Fitting a minibinder to a Phytophthora protein

A surface that mixes oily side chains, charges and exposed backbone poses an awkward chemical problem: a binder has to cover the oily parts without leaving polar groups buried and unpartnered. The target here, a pectinesterase inhibitor domain-containing protein from Phytophthora, offered such a surface across its helices, strands and loops. All structures and binding effects below were computed, and would take experiments to confirm.

Target sequence: MATATSTLLVLLSAWTMATAVASLSSGEEAKVSADLLRAIQSDNARVDILVQLASPAQALQDSCDRSDLSALDRAQQASCVAETLQNFAEQTQQPMKDLLAQHSNLFDSSTFLWISNSVAVKDACQELVMVLARLDAVEKIDLEQVLEIQAGFDVFAAE

Starting binder, a helical protein of 63 residues: DKKEIKKEKKKINKLKDILKKMSGRIPEVAEVSFEEYVKKGDIEKAKELIKDFKYFIKRVKKQ

The two are predicted to dock like this:
């Protein structure tokens, strides 16, 4: 009787903690890849992630339309694209920079990438992934190792 | 380091071959930016650029 009572108290405590941790909505969960969701089921897990932000396609069209550039101005076209991508990244990445600065204990390091408009985060914990999934600016969160699988697939496919 | 720079150049050249059919502008921007960082001796920025370009390829291929 006392043993059964103690078991129920332990189970209730575990259920309460698990419920508090698993609070993503289905929309927020859809941003997180299935592989990443599995990797962070434990609240002690630390994983390397890639966070994808907004696409720069509209900014490129707005800033670097064809009437401003000609075939003779190829270097100017490349500079326009590079400057536009860098400026777009700086503008759209600032909320992420602020958020990561506030949660520096939830990851090891970050690298902000301006071509892909993404952020690589080393040793991210479950709480950080959940905070990021709730940001409207975040489109997708994935495990970083997908790039190596892509390169290996191309080699095998050429076989 | 010279060996490390040569290794990273081989990676970006392979990726250019894959992307010739997908997008001509982004690979050109990455190549020009990489050569500028190498001229300045900024190896860390050059490495970041190659990583960024790999992530860009992944993003494009998923579409």
């Amino acid at each position: 009787m006392a043993t059964a009572t103690s078991t129920l108290l332990v189970l209730l405590s575990a259920w309460t903690m698990a419920t508090a941790v698993a609070s993503l909505s289905s929309g927020e969960e859809a941003k997180v890849s299935a592989d990443l969701l599995r990797a962070i089921q434990s609240d002690n897990a630390r994983v390397d992630i890639l966070v994808q932000l907004a696409s720069p396609a509209q900014a490129l069209q707005d800033s670097c339309d064809r009437s401003d550039l000609s075939a003779l101005d190829r270097a100017q076209q490349a500079s326009c694209v590079a400057e536009t991508l860098q400026n777009f990244a700086e503008q759209t990445q600032q909320p992420m920079k602020d958020l990561l600065a506030q949660h520096s204990n939830l990851f090891d390091s970050s690298t902000f990438l301006w071509i892909s408009n993404s952020v690589a985060v080393k040793d991210a914990c479950q709480e950080l992934v959940m905070v990021l999934a709730r940001l409207d600016a975040v489109e997708k969160i994935d495990l970083e190792q997908v790039l190596e699988i892509q390169a290996g697939f191309d080699v095998f496919a050429a076989e | 380091d010279k060996k490390e720079i040569k290794k990273e150049k081989k990676k970006i050249n392979k990726l250019k071959d894959i992307l010739k059919k997908m997008s001509g502008r982004i690979p050109e921007v990455a190549e020009v930016s990489f050569e500028e960082y190498v001229k300045k001796g900024d190896i860390e920025k050059a490495k970041e650029l190659i990583k960024d370009f790999k992530y860009f390829i992944k993003r494009v291929k998923k579409q």

A script chose the swaps, always in the binder, and each trial was built on and compared with the best design so far.

1. K2E reversed a charge in the binder's first helix, where Lys2 had no steady contact with the target. The score was essentially unchanged, and the starting design stayed. Glu2 found no partner either, although the pose shifted.

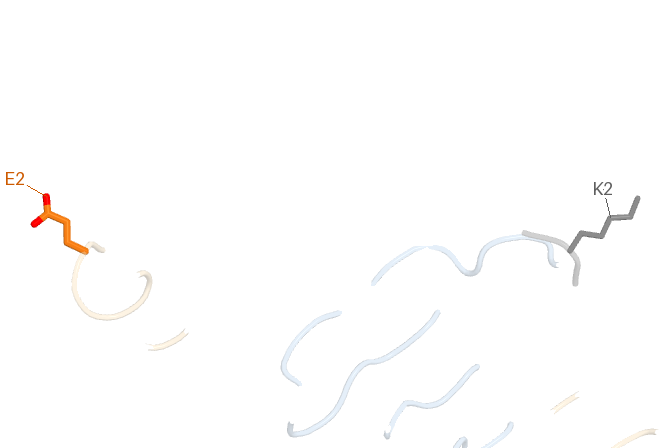
K2E, with the old binder laid onto the new pose and no target residue near enough to draw; close-ups show old side chains in gray, new ones in orange and target residues in blue. Here and below, any dashes link polar atoms that lie close in one sampled model; the text counts only contacts that most of the models share.

2. D52T and I57T changed the third helix. Asp52 had packed against target Leu113 and Ile115 and hydrogen-bonded to Ser116 and the backbone of the Trp114–Ser116 loop; Ile57 had no lasting contact. By the score, the pair was far inferior. No reliable pose emerged, perhaps because threonine could not reproduce the carboxylate's hydrogen bonds.

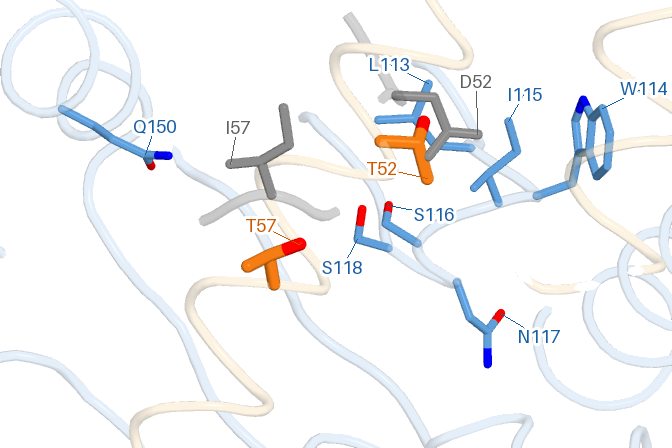
D52T and I57T laid onto the earlier pose, near target Leu113 through Ser118.

3. D52I came with Y55K, which replaced a tyrosine that lay against target Leu50, Leu113 and Leu147 and hydrogen-bonded to Glu144. This variant also proved far inferior and could not be placed with confidence. Isoleucine has no side-chain group to accept hydrogen bonds, a plausible cause, though the lysine may have contributed.

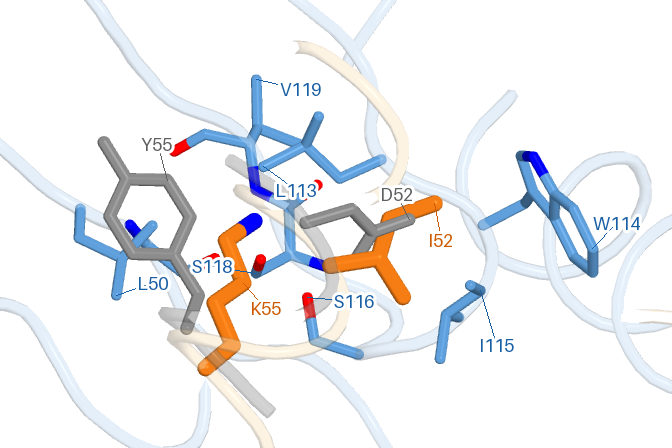
D52I and Y55K laid onto the earlier pose, with target Leu50 and Leu113 through Ser116.

4. K11R and K54Y replaced two lysines: Lys11 had no steady partner, and Lys54 rested on target Leu147. The result was superior by the score and became the best design so far. Tyr54 packed on target Ile149, Arg11 remained free, and binder Arg25 gained a salt bridge to target Asp65. Either new contact could have helped.

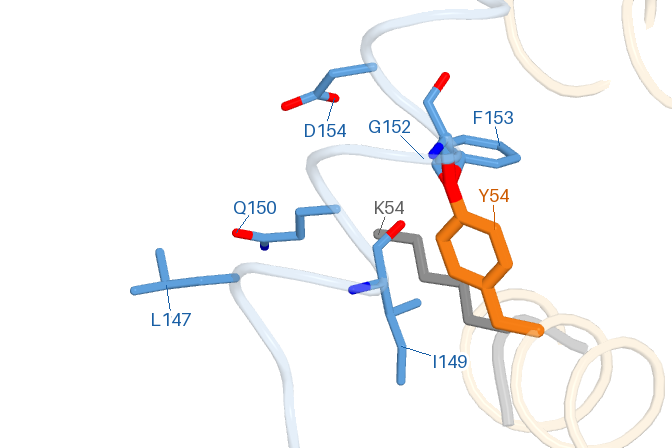
K54Y beside target Leu147, Ile149 and Phe153.

5. In the second helix, R25I removed that salt bridge from a residue also touching target Val81, while S33R replaced a serine that grazed target Trp114. The score came out about level, so neither was kept. Ile25 met target Gln77, Ala78 and Val81, and Arg33 lay on Trp114. In the shifted pose, new packing may have offset lost contacts.

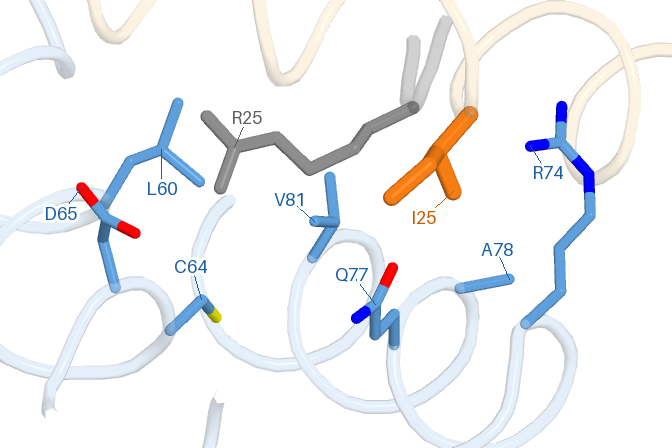
R25I among target Asp65, Gln77, Ala78 and Val81.

6. E28F and V29F added neighboring rings. Glu28 had touched target Ala78 and paired with Arg74; Val29 had sat against Ala78, Val81, Ala82 and Trp114. Neither superior nor inferior, the variant was set aside. Phe28 stayed on target Arg74 and Phe29 reached Leu85 and Ile115, but the pose moved and the salt bridges of binder positions 25 and 28 disappeared, suggesting an even trade.

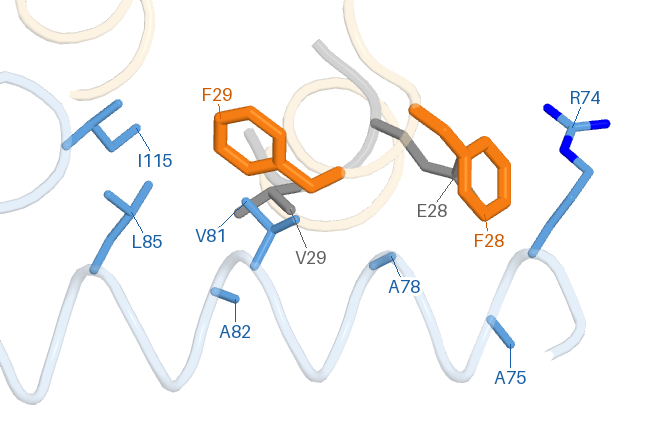
E28F and V29F near target Arg74, Ala78, Val81, Leu85 and Ile115.

7. D52W changed the loop-binding aspartate, and R59Q replaced an arginine that packed on target Gln52 and Ser55, hydrogen-bonded to the backbone of Leu53 and Ser116, and paired with Glu139. The score was far inferior, with no dependable pose. Losing the carboxylate was again the likely problem, though the swaps were not separated.

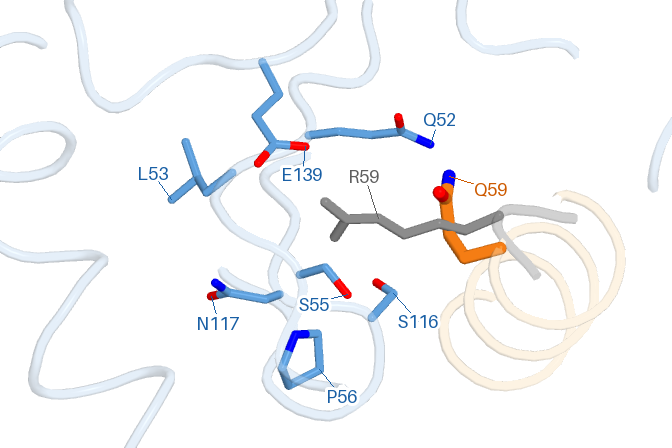
R59Q laid onto the earlier pose, near target Gln52, Leu53, Ser116 and Glu139.

8. K14F replaced a first-helix lysine with no steady contact, and R59E reversed the charge facing target Glu139. Together they were inferior by the score. Phe14 found target Gly152 and Phe153, whereas Glu59 kept only the packing on Gln52. Placing one acid near another may have outweighed the ring's gains.

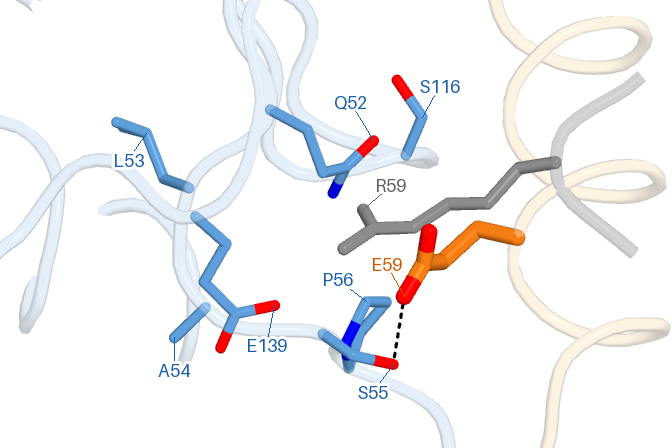
R59E with target Gln52, Leu53 and Glu139.

9. L15F, Y54I and Y55A came together. Leu15 had touched target Phe153, Tyr54 had touched Ile149, and Tyr55 had packed on Leu50 and Leu113 while hydrogen-bonding to Glu144. Far superior by the score, all three swaps were carried forward. Phe15 now met target Ile149, Ile54 met Leu147, and Ala55 kept Leu50. Smaller side chains may have let the third helix settle better, since the pose shifted and binder Lys51 and Lys58 gained packing on target Leu113 and Asp142, respectively.

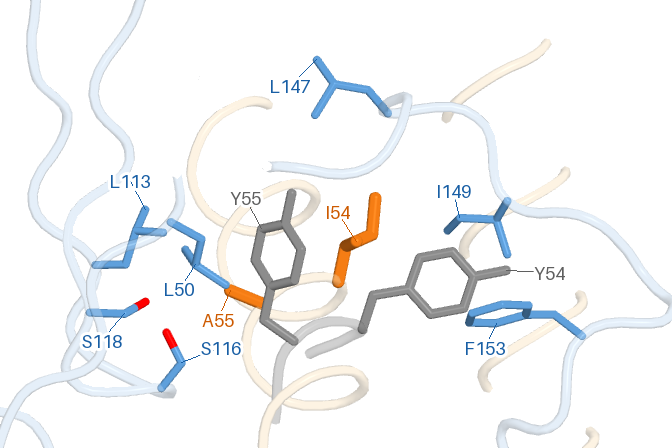
Y54I and Y55A near target Leu50, Leu113, Leu147 and Ile149.

10. F15K put a charge where the ring had touched target Ile149, and D52M replaced the aspartate at the target's Trp114–Ser116 loop. This combination was far inferior and yielded no trustworthy pose. Methionine is flexible but a poor hydrogen-bond acceptor, so both polar anchoring and oily packing probably suffered.

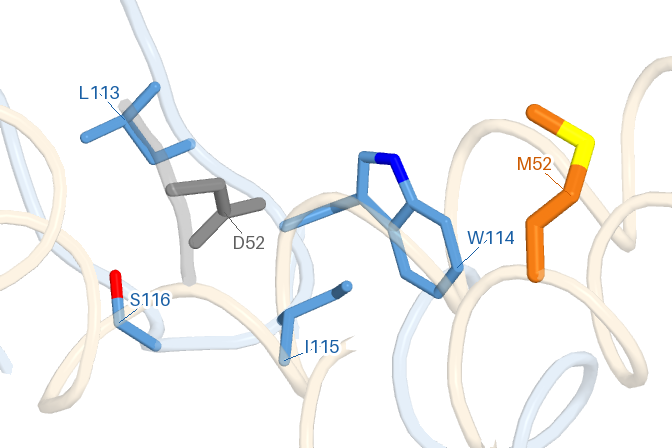
D52M laid onto the earlier pose, beside target Leu113 through Ser116.

11. F34M, a lone swap in the second helix, changed a residue with no steady target contact. It was superior by the score and was kept. Met34 made no regular contact either, and some packing elsewhere was lost, so the contacts did not explain the gain.

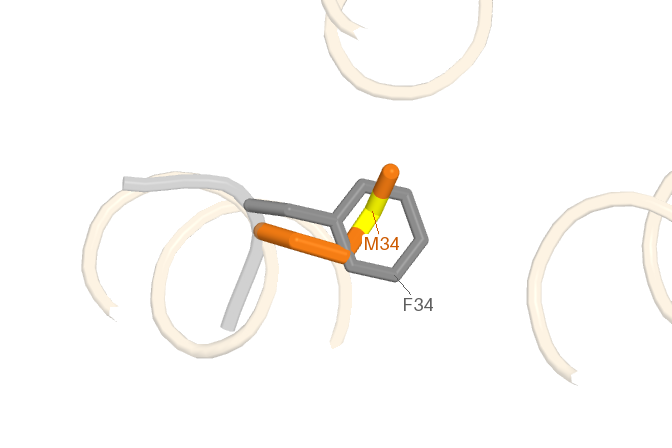
F34M, with no target residue close enough to draw.

12. E28Y and R59I removed two salt bridges, from Glu28 to target Arg74 and from Arg59 to target Glu139, along with the arginine's backbone hydrogen bonds. The score was superior, making this the best design so far. Tyr28 packed on target Arg74 and Ala78, and Ile59 on Gln52; binder Lys14 and Leu49 picked up target Ile149 and Ile115, respectively. Salt bridges must compete with water, which may be why packing could replace these two.

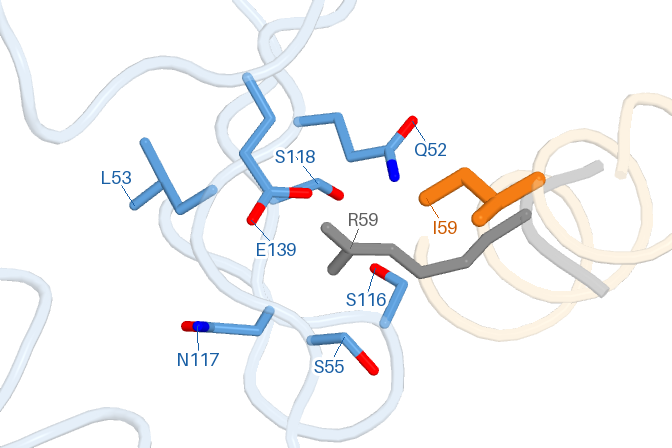
R59I near target Gln52, Ser116 and Glu139.

13. D52Q exchanged the acid for a longer amide, and F56Y added a hydroxyl to a ring packed on target Ile115 and Ser116. By the score, the variant was far inferior. In a shifted pose, Gln52 still hydrogen-bonded to the backbone of target Trp114 and Ile115 but lost Ser116, and Tyr56 only brushed the loop. The fit here appeared to leave little room for longer side chains.

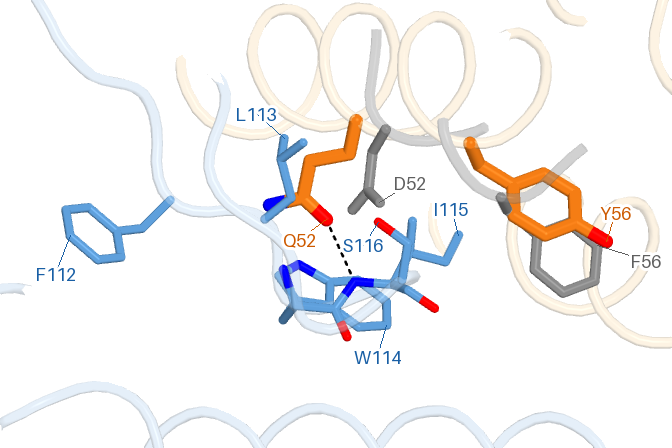
D52Q and F56Y against target Leu113 through Ser116.

14. I50L and I57V were conservative swaps in the third helix, where Ile50 skimmed target Ile149 and Ile57 packed on target Phe156. They were inferior by the score. Neither replacement held a steady contact; valine, a carbon shorter, probably fell short of the target's ring.

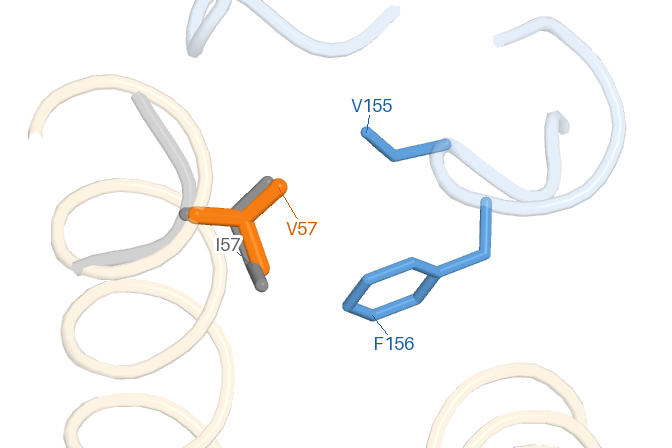
I57V near target Val155 and Phe156.

15. K14A, V29F and I54Y touched all three helices. Lys14 had lain on target Ile149 and Gln150, Val29 on the patch around Val81, and Ile54 lightly on Leu147, Ile149 and Phe156. The outcome was far inferior. Ala14 made scant contact, Phe29 added target Leu85 and Ile115, and Tyr54 hydrogen-bonded to the target's Ala151 backbone. Both rings had been tolerated earlier, so the shortened lysine or the shifted pose, which parted binder Ile18 and Ile57 from target Phe156, may have been responsible.

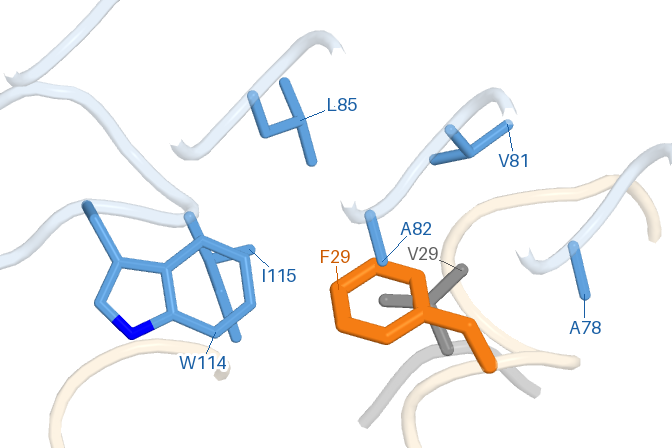
V29F among target Ala78, Val81, Ala82, Leu85, Trp114 and Ile115.

16. Y28F, S33R and A55Y replaced residues touching, in turn, target Arg74 and Ala78, Trp114 (faintly), and Leu50. The score hardly moved, and the swaps were dropped. Phe28 added target Ala75, Arg33 met Ala82, and Tyr55 added Leu113, Ala120, Glu144 and a hydrogen bond to Lys122. The pose shifted and other contacts went, but the tie cautioned against crediting Ala55 alone for trial 9.

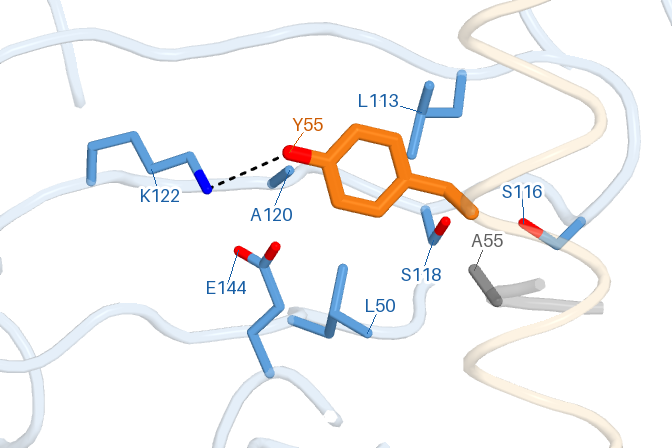
A55Y near target Leu50, Leu113, Ala120, Lys122 and Glu144.

17. I54G removed a side chain in light contact with the target, and F56L shrank the ring on target Ile115 and Ser116. The pair was far inferior by the score. Gly54 hardly touched the target, and both Leu56 and binder Leu49 lost target Ile115. Uncovering that oily residue probably hurt, as could glycine's tendency to loosen a helix.

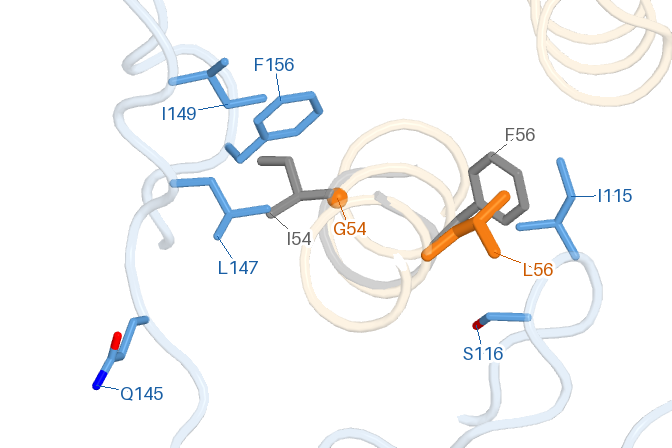
I54G and F56L with target Ile115, Ser116, Leu147 and Phe156.

The best design overall came from trial 12 and carried K11R, L15F, E28Y, F34M, K54I, Y55A and R59I. It was far superior to the start by the score, with a confidently predicted interface.

Final binder: DKKEIKKEKKRINKFKDILKKMSGRIPYVAEVSMEEYVKKGDIEKAKELIKDFIAFIKIVKKQ

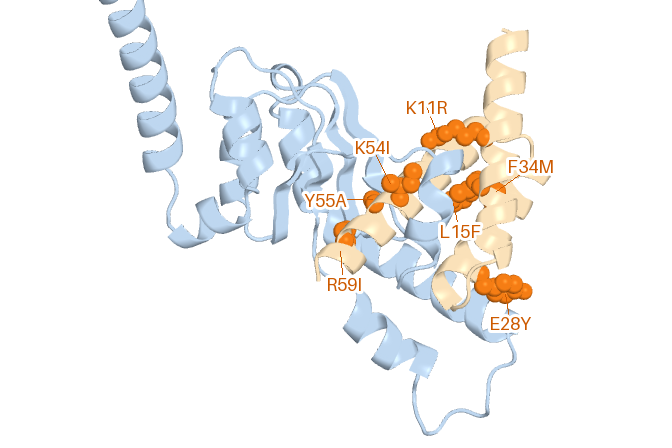
The final complex, with the target in pale blue, the binder in pale orange and side chains that differ from the start as orange spheres.

Above all, the predictions favored a short hydrogen-bond acceptor, binder Asp52, against the target's Trp114–Ser116 loop, with binder Phe56 and Leu49 covering target Ile115. Every variant lacking Asp52 or Phe56 was far inferior, although each carried another swap too.

Around that anchor, the models favored nonpolar packing: binder Val29 on target Val81 and Trp114, an aromatic binder residue 28 over target Arg74 and Ala78, and binder Ile18, Met22, Phe53 and Ile57 around target Phe156. Binder position 55 accepted alanine or tyrosine, and position 59 did well with isoleucine. Salt bridges remained from binder Arg25, Lys51 and Lys58 to target Asp65, Glu144 and Asp142, respectively. The predictions argued against an acid at binder position 59, glycine at 54, trimming the side chains at 14 or 57, and adding bulk at the expense of existing contacts.